# Side-chain swaps in a minibinder against a streptococcal DUF6287 protein

The starting design was a 91-residue minibinder set against a DUF6287 domain-containing protein from Streptococcus. All structures and outcomes here were computed rather than measured, and real binding may differ.

Target sequence: MNIEEILAGDFSSIAGTWENDYEERLVFDDKGLVSETYQVTLTTALAEGGFLSTQFEPIRALVGGALIRFIPSGIDASNPDTQDRSKHFKDRIWLSQSNGDLAFAREFYYKID

Starting design: MFIFRRRLSREQRKKVLRLVEEVIEGKLDEEEIRRRADDIAKDSADSEFKRNGVLGFFVDREGDFPILEGEDKEDNLEFLRELRDYIKENL

Structure prediction before any mutation:
Amino acid sequence: MNIEEILAGDFSSIAGTWENDYEERLVFDDKGLVSETYQVTLTTALAEGGFLSTQFEPIRALVGGALIRFIPSGIDASNPDTQDRSKHFKDRIWLSQSNGDLAFAREFYYKID
Amino acid sequence: MFIFRRRLSREQRKKVLRLVEEVIEGKLDEEEIRRRADDIAKDSADSEFKRNGVLGFFVDREGDFPILEGEDKEDNLEFLRELRDYIKENL
């Protein structure tokens, strides 16, 4: 996972299928999220703490967006209020509408291919 | 797929469904939507949930209510109708 490449619009380092413990999936190619409904936009992207935060939002609607975080292996995405309970030794993707969800290990996406 | 909060109680999920239905029906203004979202989320663990969780279904990134007015109104209402149906299936 290369967050500097992603920030520049190159998603090649994360291309593939990602799955959480609920069997929900995100699919990426070199250009971004593979979806007819949603997109990952970079207009509000922020790289800090060694991970990238940005928006996961509907393509045709202005409502219903969420935060998405691309967290490289070895990076702890904890903040003072919430601990990152994921597998820190893996690249992982977090998708939620609340920072409190970092405490829920089952919500994190890991590459399955 | 919809980003829906699994950690909402069944009662909170029912309240979200009713709020979405009332918004689709055009029954609520901005202040009423904010108040209802806050009431649903008040027992939640973090304030970001209140602003980005339930309220996020009705406001854009700038805090405007595109589902109440504007040229994108119908696209945003269609999103809410799909959300309504998703919540009904996942109560």
């Amino acid at each position: 996972m290369n967050i500097e490449e992603i920030l520049a619009g190159d998603f090649s380092s994360i291309a593939g299928t990602w799955e959480n413990d609920y069997e929900e999936r995100l699919v990426f190619d070199d250009k971004g999220l593979v979806s007819e409904t949603y997109q990952v936009t970079l207009t509000t992207a922020l790289a800090e703490g060694g991970f990238l935060s940005t928006q996961f939002e509907p393509i045709r609607a202005l409502v219903g967006g969420a935060l998405i975080r691309f967290i490289p292996s070895g990076i702890d995405a904890s903040n003072p209020d919430t601990q990152d309970r994921s597998k820190h030794f893996k690249d992982r993707i977090w998708l939620s509408q609340s920072n409190g969800d970092l405490a829920f290990a089952r919500e994190f996406y890991y590459k399955i291919d | 797929m919809f980003i829906f909060r699994r950690r909402l109680s069944r009662e909170q999920r029912k309240k979200v469904l009713r709020l979405v239905e009332e918004v689709i029906e055009g029954k609520l203004d901005e202040e009423e939507i904010r108040r209802r979202a806050d009431d649903i989320a008040k027992d939640s663990a973090d304030s970001e949930f209140k602003r980005n969780g339930v309220l996020g279904f009705f406001v854009d990134r700038e805090g405007d209510f595109p589902i109440l007015e504007g040229e994108d109104k119908e696209d945003n209402l269609e999103f809410l109708r799909e959300l309504r149906d998703y919540i009904k299936e996942n109560l």

Near the binder's N-terminus, Ile3 lay against target Phe56, Ala66, Leu95 and Gln97, while binder Arg5, Arg6 and Arg7 formed salt bridges with an acidic patch comprising target Glu24, Asp101 and Glu107. A second region gripped the target loop around Leu62, Val63 and Gly64. There, binder Gly56 and Asn76 hydrogen-bonded to the backbone, with binder Asp60, Pro66, Asp72 and Phe79 gathered around it.

## Trial 1: R7E

Incorporating R7E was predicted to reduce affinity relative to the start. Binder Arg7 had paired with target Asp101 and Glu107 and leaned on Phe104. The variant could not be placed reliably, plausibly because those acids repelled glutamate.

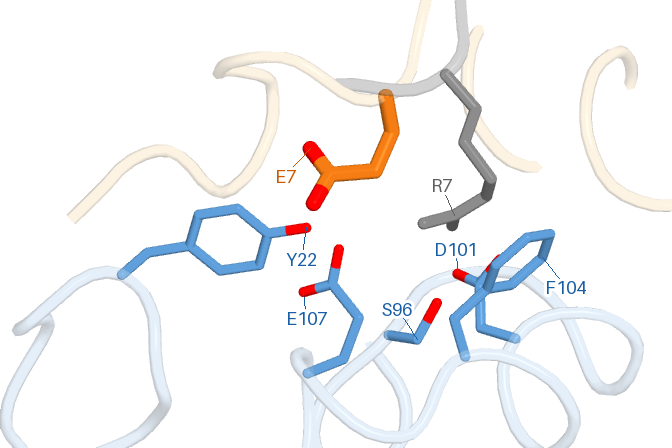
R7E overlaid on the earlier pose, with the old side chain gray, the new one orange and target residues, including Asp101, Phe104 and Glu107, blue. The close-ups each come from a single predicted structure, whose polar contacts are dashed; the text counts only contacts that most of the models share.

## Trial 2: E48S

With E48S introduced, the computed verdict for binding was essentially no change, and the swap was not kept. Binder Glu48, in helix 3, had no steady partner, whereas serine hydrogen-bonded to target Ser98. Shifts elsewhere may have offset this: binder Arg5 gained a salt bridge to target Glu24, but binder Asp46 approached the similarly charged target Asp101, and binder Ile3 and Phe49 lost some packing.

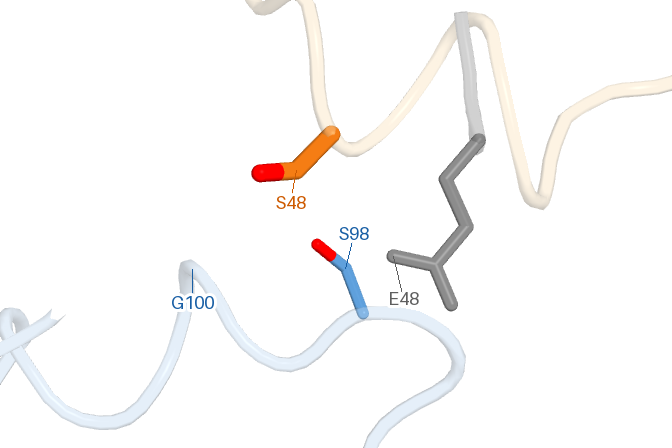
E48S near target Ser98 and Gly100, with the old binder overlaid on the new pose.

## Trial 3: V59F

V59F rendered the modelled binder far less sticky toward the target. Binder Val59, in a loop, had only grazed target Leu62 and Val63. No dependable pose emerged, perhaps because the ring crowded that target loop.

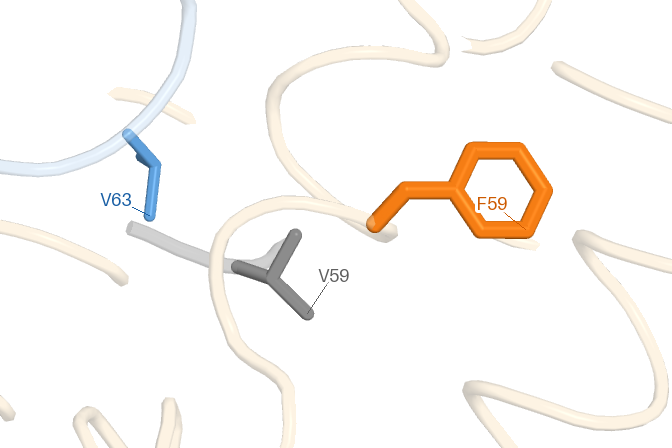
V59F on the earlier pose, beside target Val63.

## Trial 4: I3P

With I3P in place, predicted engagement was far worse than for the best design so far. Binder Ile3 had rested on the largely nonpolar patch around target Phe56 and Leu95. Proline shortens that reach and restricts the backbone, either of which could explain the uncertain placement.

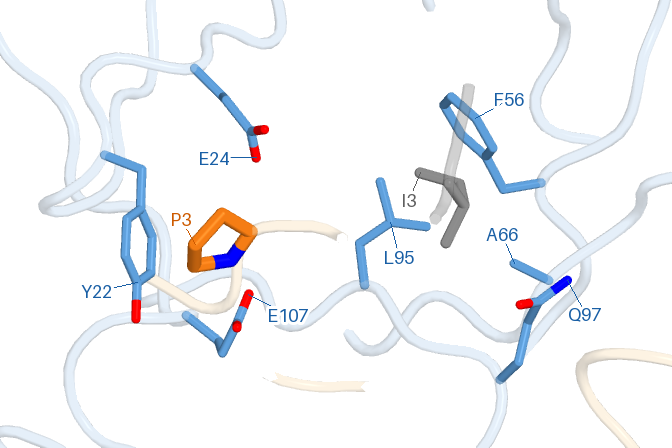
I3P on the earlier pose, near target Phe56, Ala66, Leu95 and Gln97.

## Trial 5: N76F

Incorporating N76F was expected to cut affinity sharply. From helix 4, binder Asn76 had hydrogen-bonded to the backbone of target Leu62 and touched Val63. Phenylalanine's side chain cannot make that bond, a likely reason no clear pose formed.

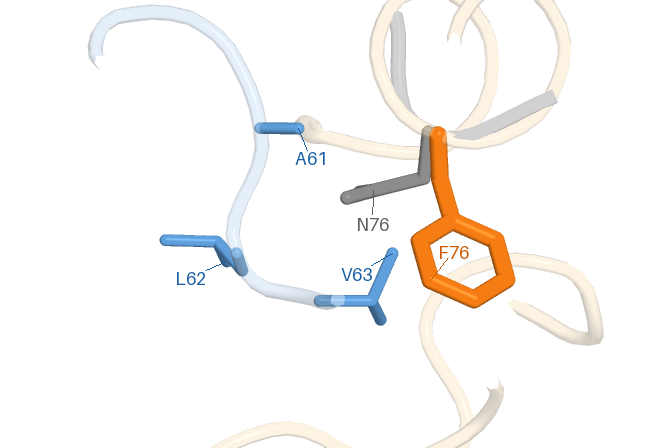
N76F on the earlier pose, beside target Ala61, Leu62 and Val63.

## Trial 6: F2N

For F2N, the predicted verdict was severe impairment. Binder Phe2, in the N-terminal loop, had merely brushed target Tyr38. So light a contact did not explain why the variant lacked a reliable pose.

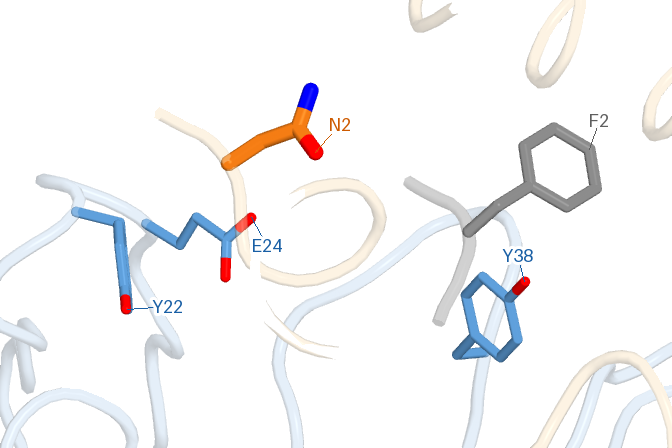
F2N on the earlier pose, near target Tyr22, Glu24 and Tyr38.

## Trial 7: D46Q

D46Q made the binder much less sticky in the prediction. Binder Asp46, a loop residue, had no lasting target contact, so the contacts offered no reason for the variant's doubtful placement.

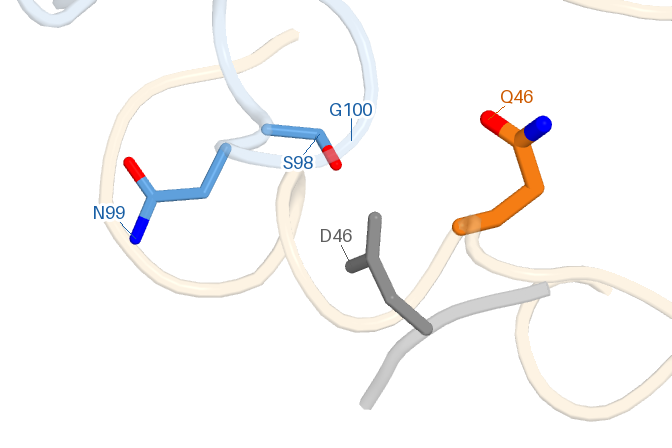
D46Q on the earlier pose, near target Ser98, Asn99 and Gly100.

## Trial 8: D75E

With D75E in place, computed engagement fell far below that of the best design so far. Binder Asp75, in helix 4, had skimmed target Arg60 and Ala61. Glutamate keeps the charge and adds one methylene, yet the pose became uncertain, which these contacts left unexplained.

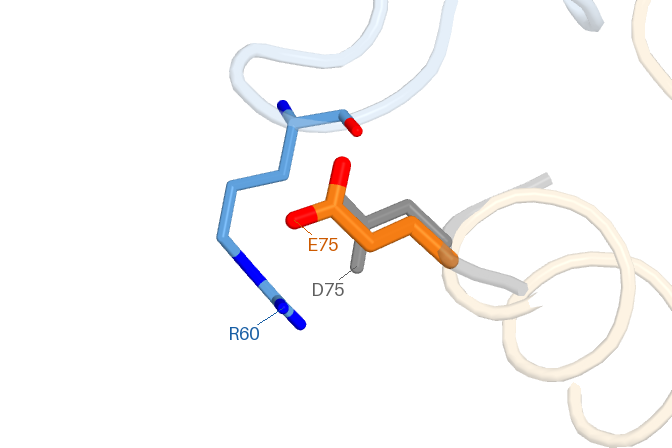
D75E on the earlier pose, beside target Arg60.

## Trial 9: R7L

Incorporating R7L lowered predicted affinity. Leucine could not replace binder Arg7's salt bridges to target Asp101 and Glu107, and no trustworthy pose appeared. Together with R7E, this suggested that losing the positive charge was costly even without added repulsion.

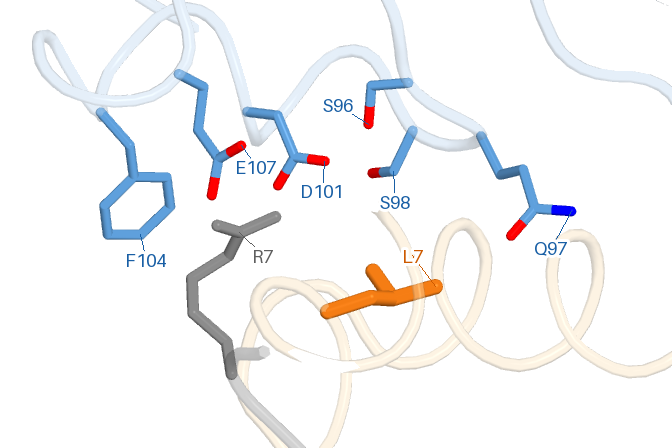
R7L on the earlier pose, near target Asp101, Phe104 and Glu107.

## Trial 10: E48R

With E48R introduced, the modelled verdict was heavy impairment. Binder Glu48 had lacked a stable partner, and serine had been tolerated there. The unresolved pose therefore probably reflected arginine's bulk or charge more than the loss of glutamate.

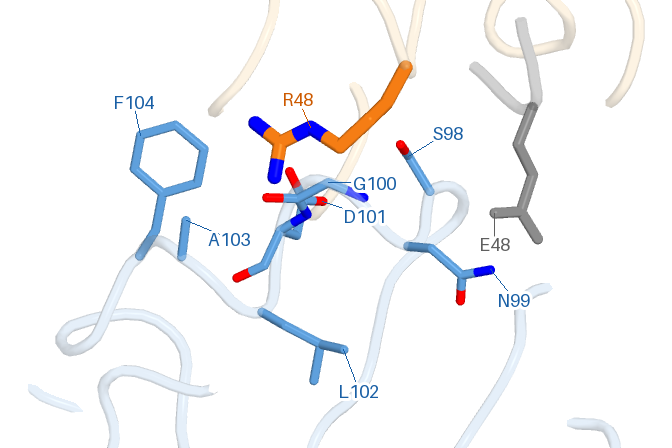
E48R on the earlier pose, alongside target Ser98 through Phe104.

## Trial 11: F49D

F49D rendered the modelled binder stickier than the start and was carried forward. In helix 3, binder Phe49 had rested against target Ser98; aspartate hydrogen-bonded to it instead. A polar partner seemed to suit that serine better, even though binder Arg61 lost its salt bridge to target Glu57.

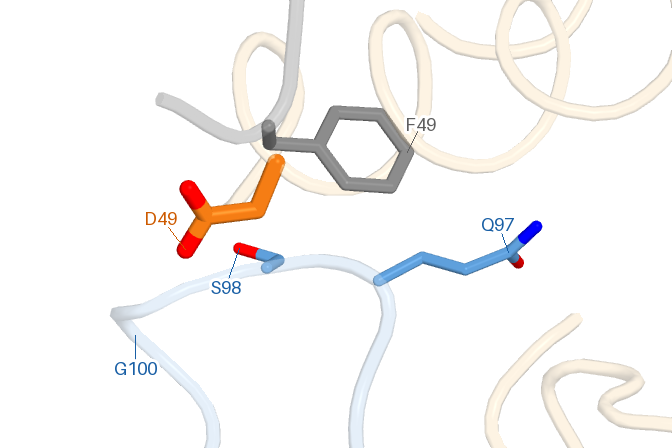
F49D near target Gln97, Ser98 and Gly100.

## Trial 12: N76L

With N76L in place, the target was predicted to be engaged far worse than by the best design so far, now carrying F49D. Binder Asn76 had bonded to the backbones of target Leu62 and Val63. Leucine, similar in size but nonpolar, gave no convincing pose, pointing to the lost hydrogen bonds as the cause.

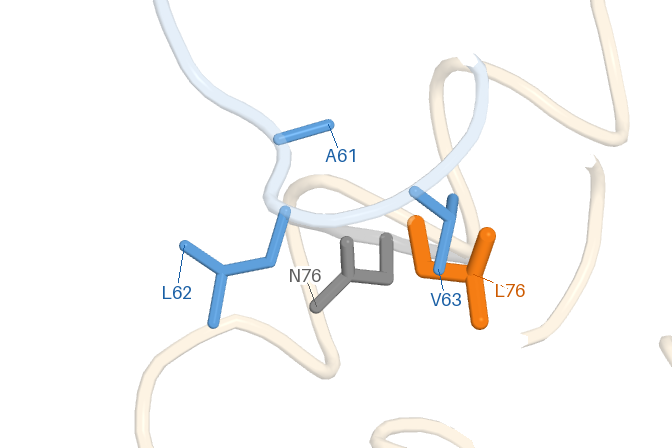
N76L on the earlier pose, beside target Ala61, Leu62 and Val63.

## Trial 13: N76W

Incorporating N76W greatly reduced computed affinity. Placement was again unreliable. Tryptophan can donate a hydrogen bond, but its large ring presumably could not reproduce binder Asn76's fit against the target backbone.

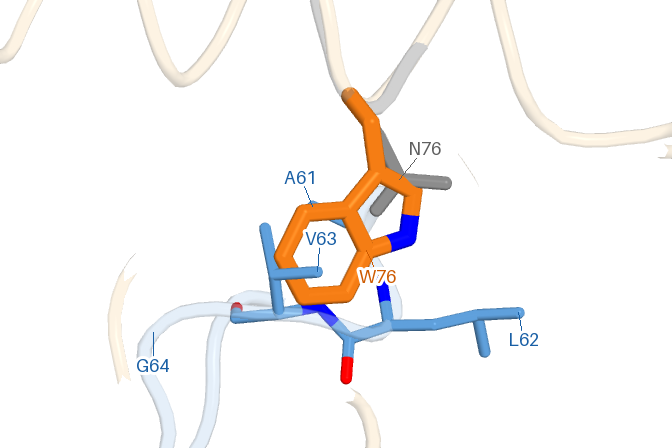
N76W on the earlier pose, alongside target Ala61 through Gly64.

## Trial 14: D60W

For D60W, the expected verdict was major impairment. Binder Asp60 had lain in a loop against target Leu62. Although a nonpolar ring might seem suited to leucine, the variant found no secure pose, possibly for lack of room.

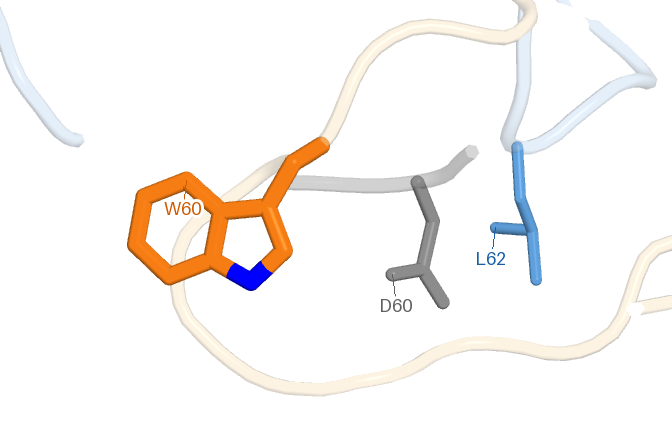
D60W on the earlier pose, beside target Leu62.

## Trial 15: G53I

G53I made the binder stickier in the prediction and was kept alongside F49D. Binder Gly53, in helix 3, had scarcely reached target Gln97, whereas Ile53 made a backbone hydrogen bond to it. Binder Phe4 also settled against target Ala66, Leu95 and Gln97, while binder Ile3 left target Tyr38 and Gln97, and binder Arg6 lost its salt bridge to target Glu24. Replacing flexible glycine may have steadied the helix and favored this rearrangement.

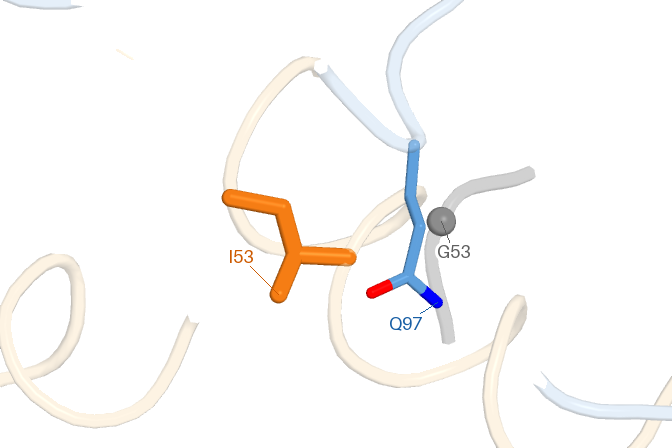
G53I beside target Gln97.

## Trial 16: R61E

With R61E in place, modelled engagement was worse than for the best design so far. Both residues at this binder loop position touched target Gln55, but glutamate brought a negative charge near target Glu57. Repulsion probably contributed, as did binder Phe4 losing its packing, although binder Ile3 regained target Tyr38.

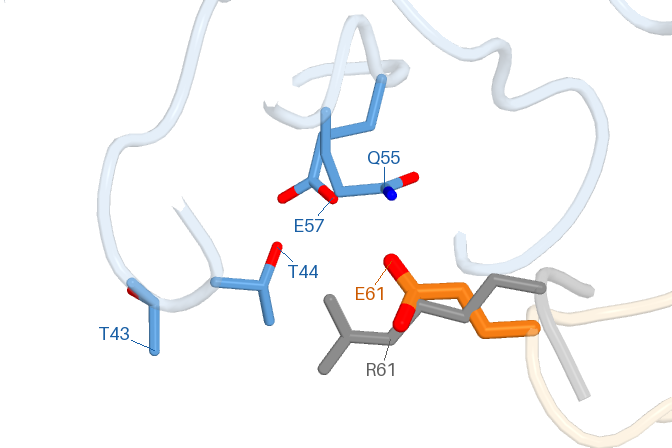
R61E near target Thr43, Thr44, Gln55 and Glu57.

## Trial 17: R5L

Incorporating R5L was predicted to boost affinity greatly, and the swap was kept. By then binder Arg5 had no steady target partner, and leucine only grazed target Glu24. The benefit appeared indirect, through a reseated N-terminal loop: binder Met1 gained a backbone hydrogen bond to target Thr37, and binder Ile3 gained one to target Tyr38 while nestling against it. Binder Ile53 lost its bond to target Gln97.

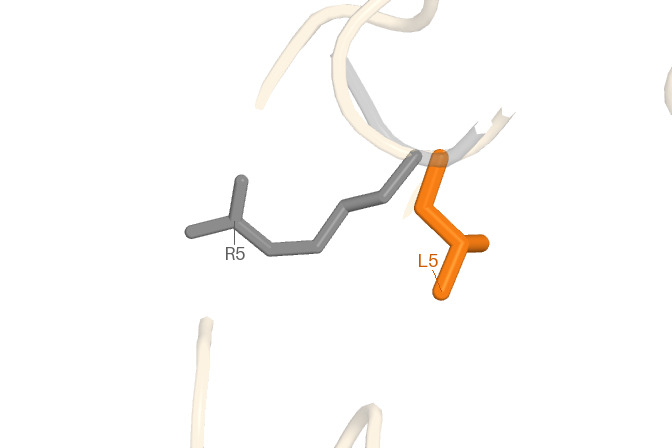
R5L, with no target residue close enough to be drawn.

## The final design

The overall best carried F49D, G53I and R5L. It was predicted to bind far better than the start, and its interface was modelled with confidence.

Final sequence: MFIFLRRLSREQRKKVLRLVEEVIEGKLDEEEIRRRADDIAKDSADSEDKRNIVLGFFVDREGDFPILEGEDKEDNLEFLRELRDYIKENL

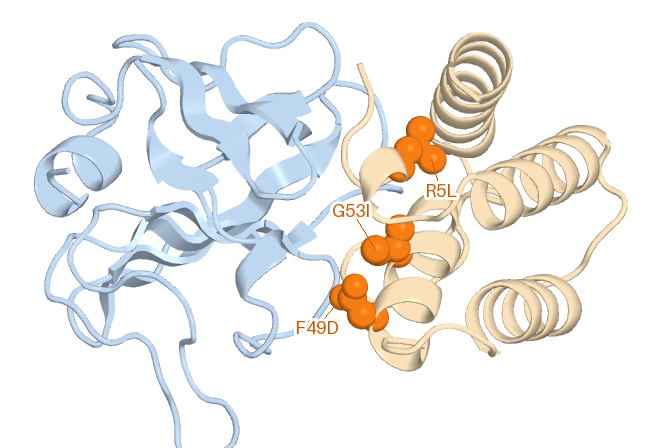
The final complex, with the target pale blue, the binder pale orange and side chains differing from the start as orange spheres.

## What this target wants from a binder

The predictions favored an N-terminal loop with nonpolar side chains followed by a positive charge. In the final design, binder Phe2 met target Thr37, binder Ile3 met target Tyr38 and Phe56, and binder Phe4 covered the patch around target Ala66 and Leu95. Binder Arg7 paired with target Glu24 and Glu107, whereas position 5 did far better as leucine. In binder helix 3, a hydrogen-bonding aspartate at 49 and isoleucine at 53 were preferred.

At the target's Leu62 to Gly64 loop, the predictions favored keeping the compact, polar binder Asn76 bonded to the backbone. Binder Gly56, Pro66, Asp72 and Phe79 also held this loop, though they were never varied.

On the binder, they disfavored large rings at 59 and 60, hydrophobic residues at 76, proline at 3, loss of arginine at 7, glutamate at 61 and arginine at 48. F2N, D46Q and D75E were also heavily penalized, so sparse target contact did not mark a position as safe to change.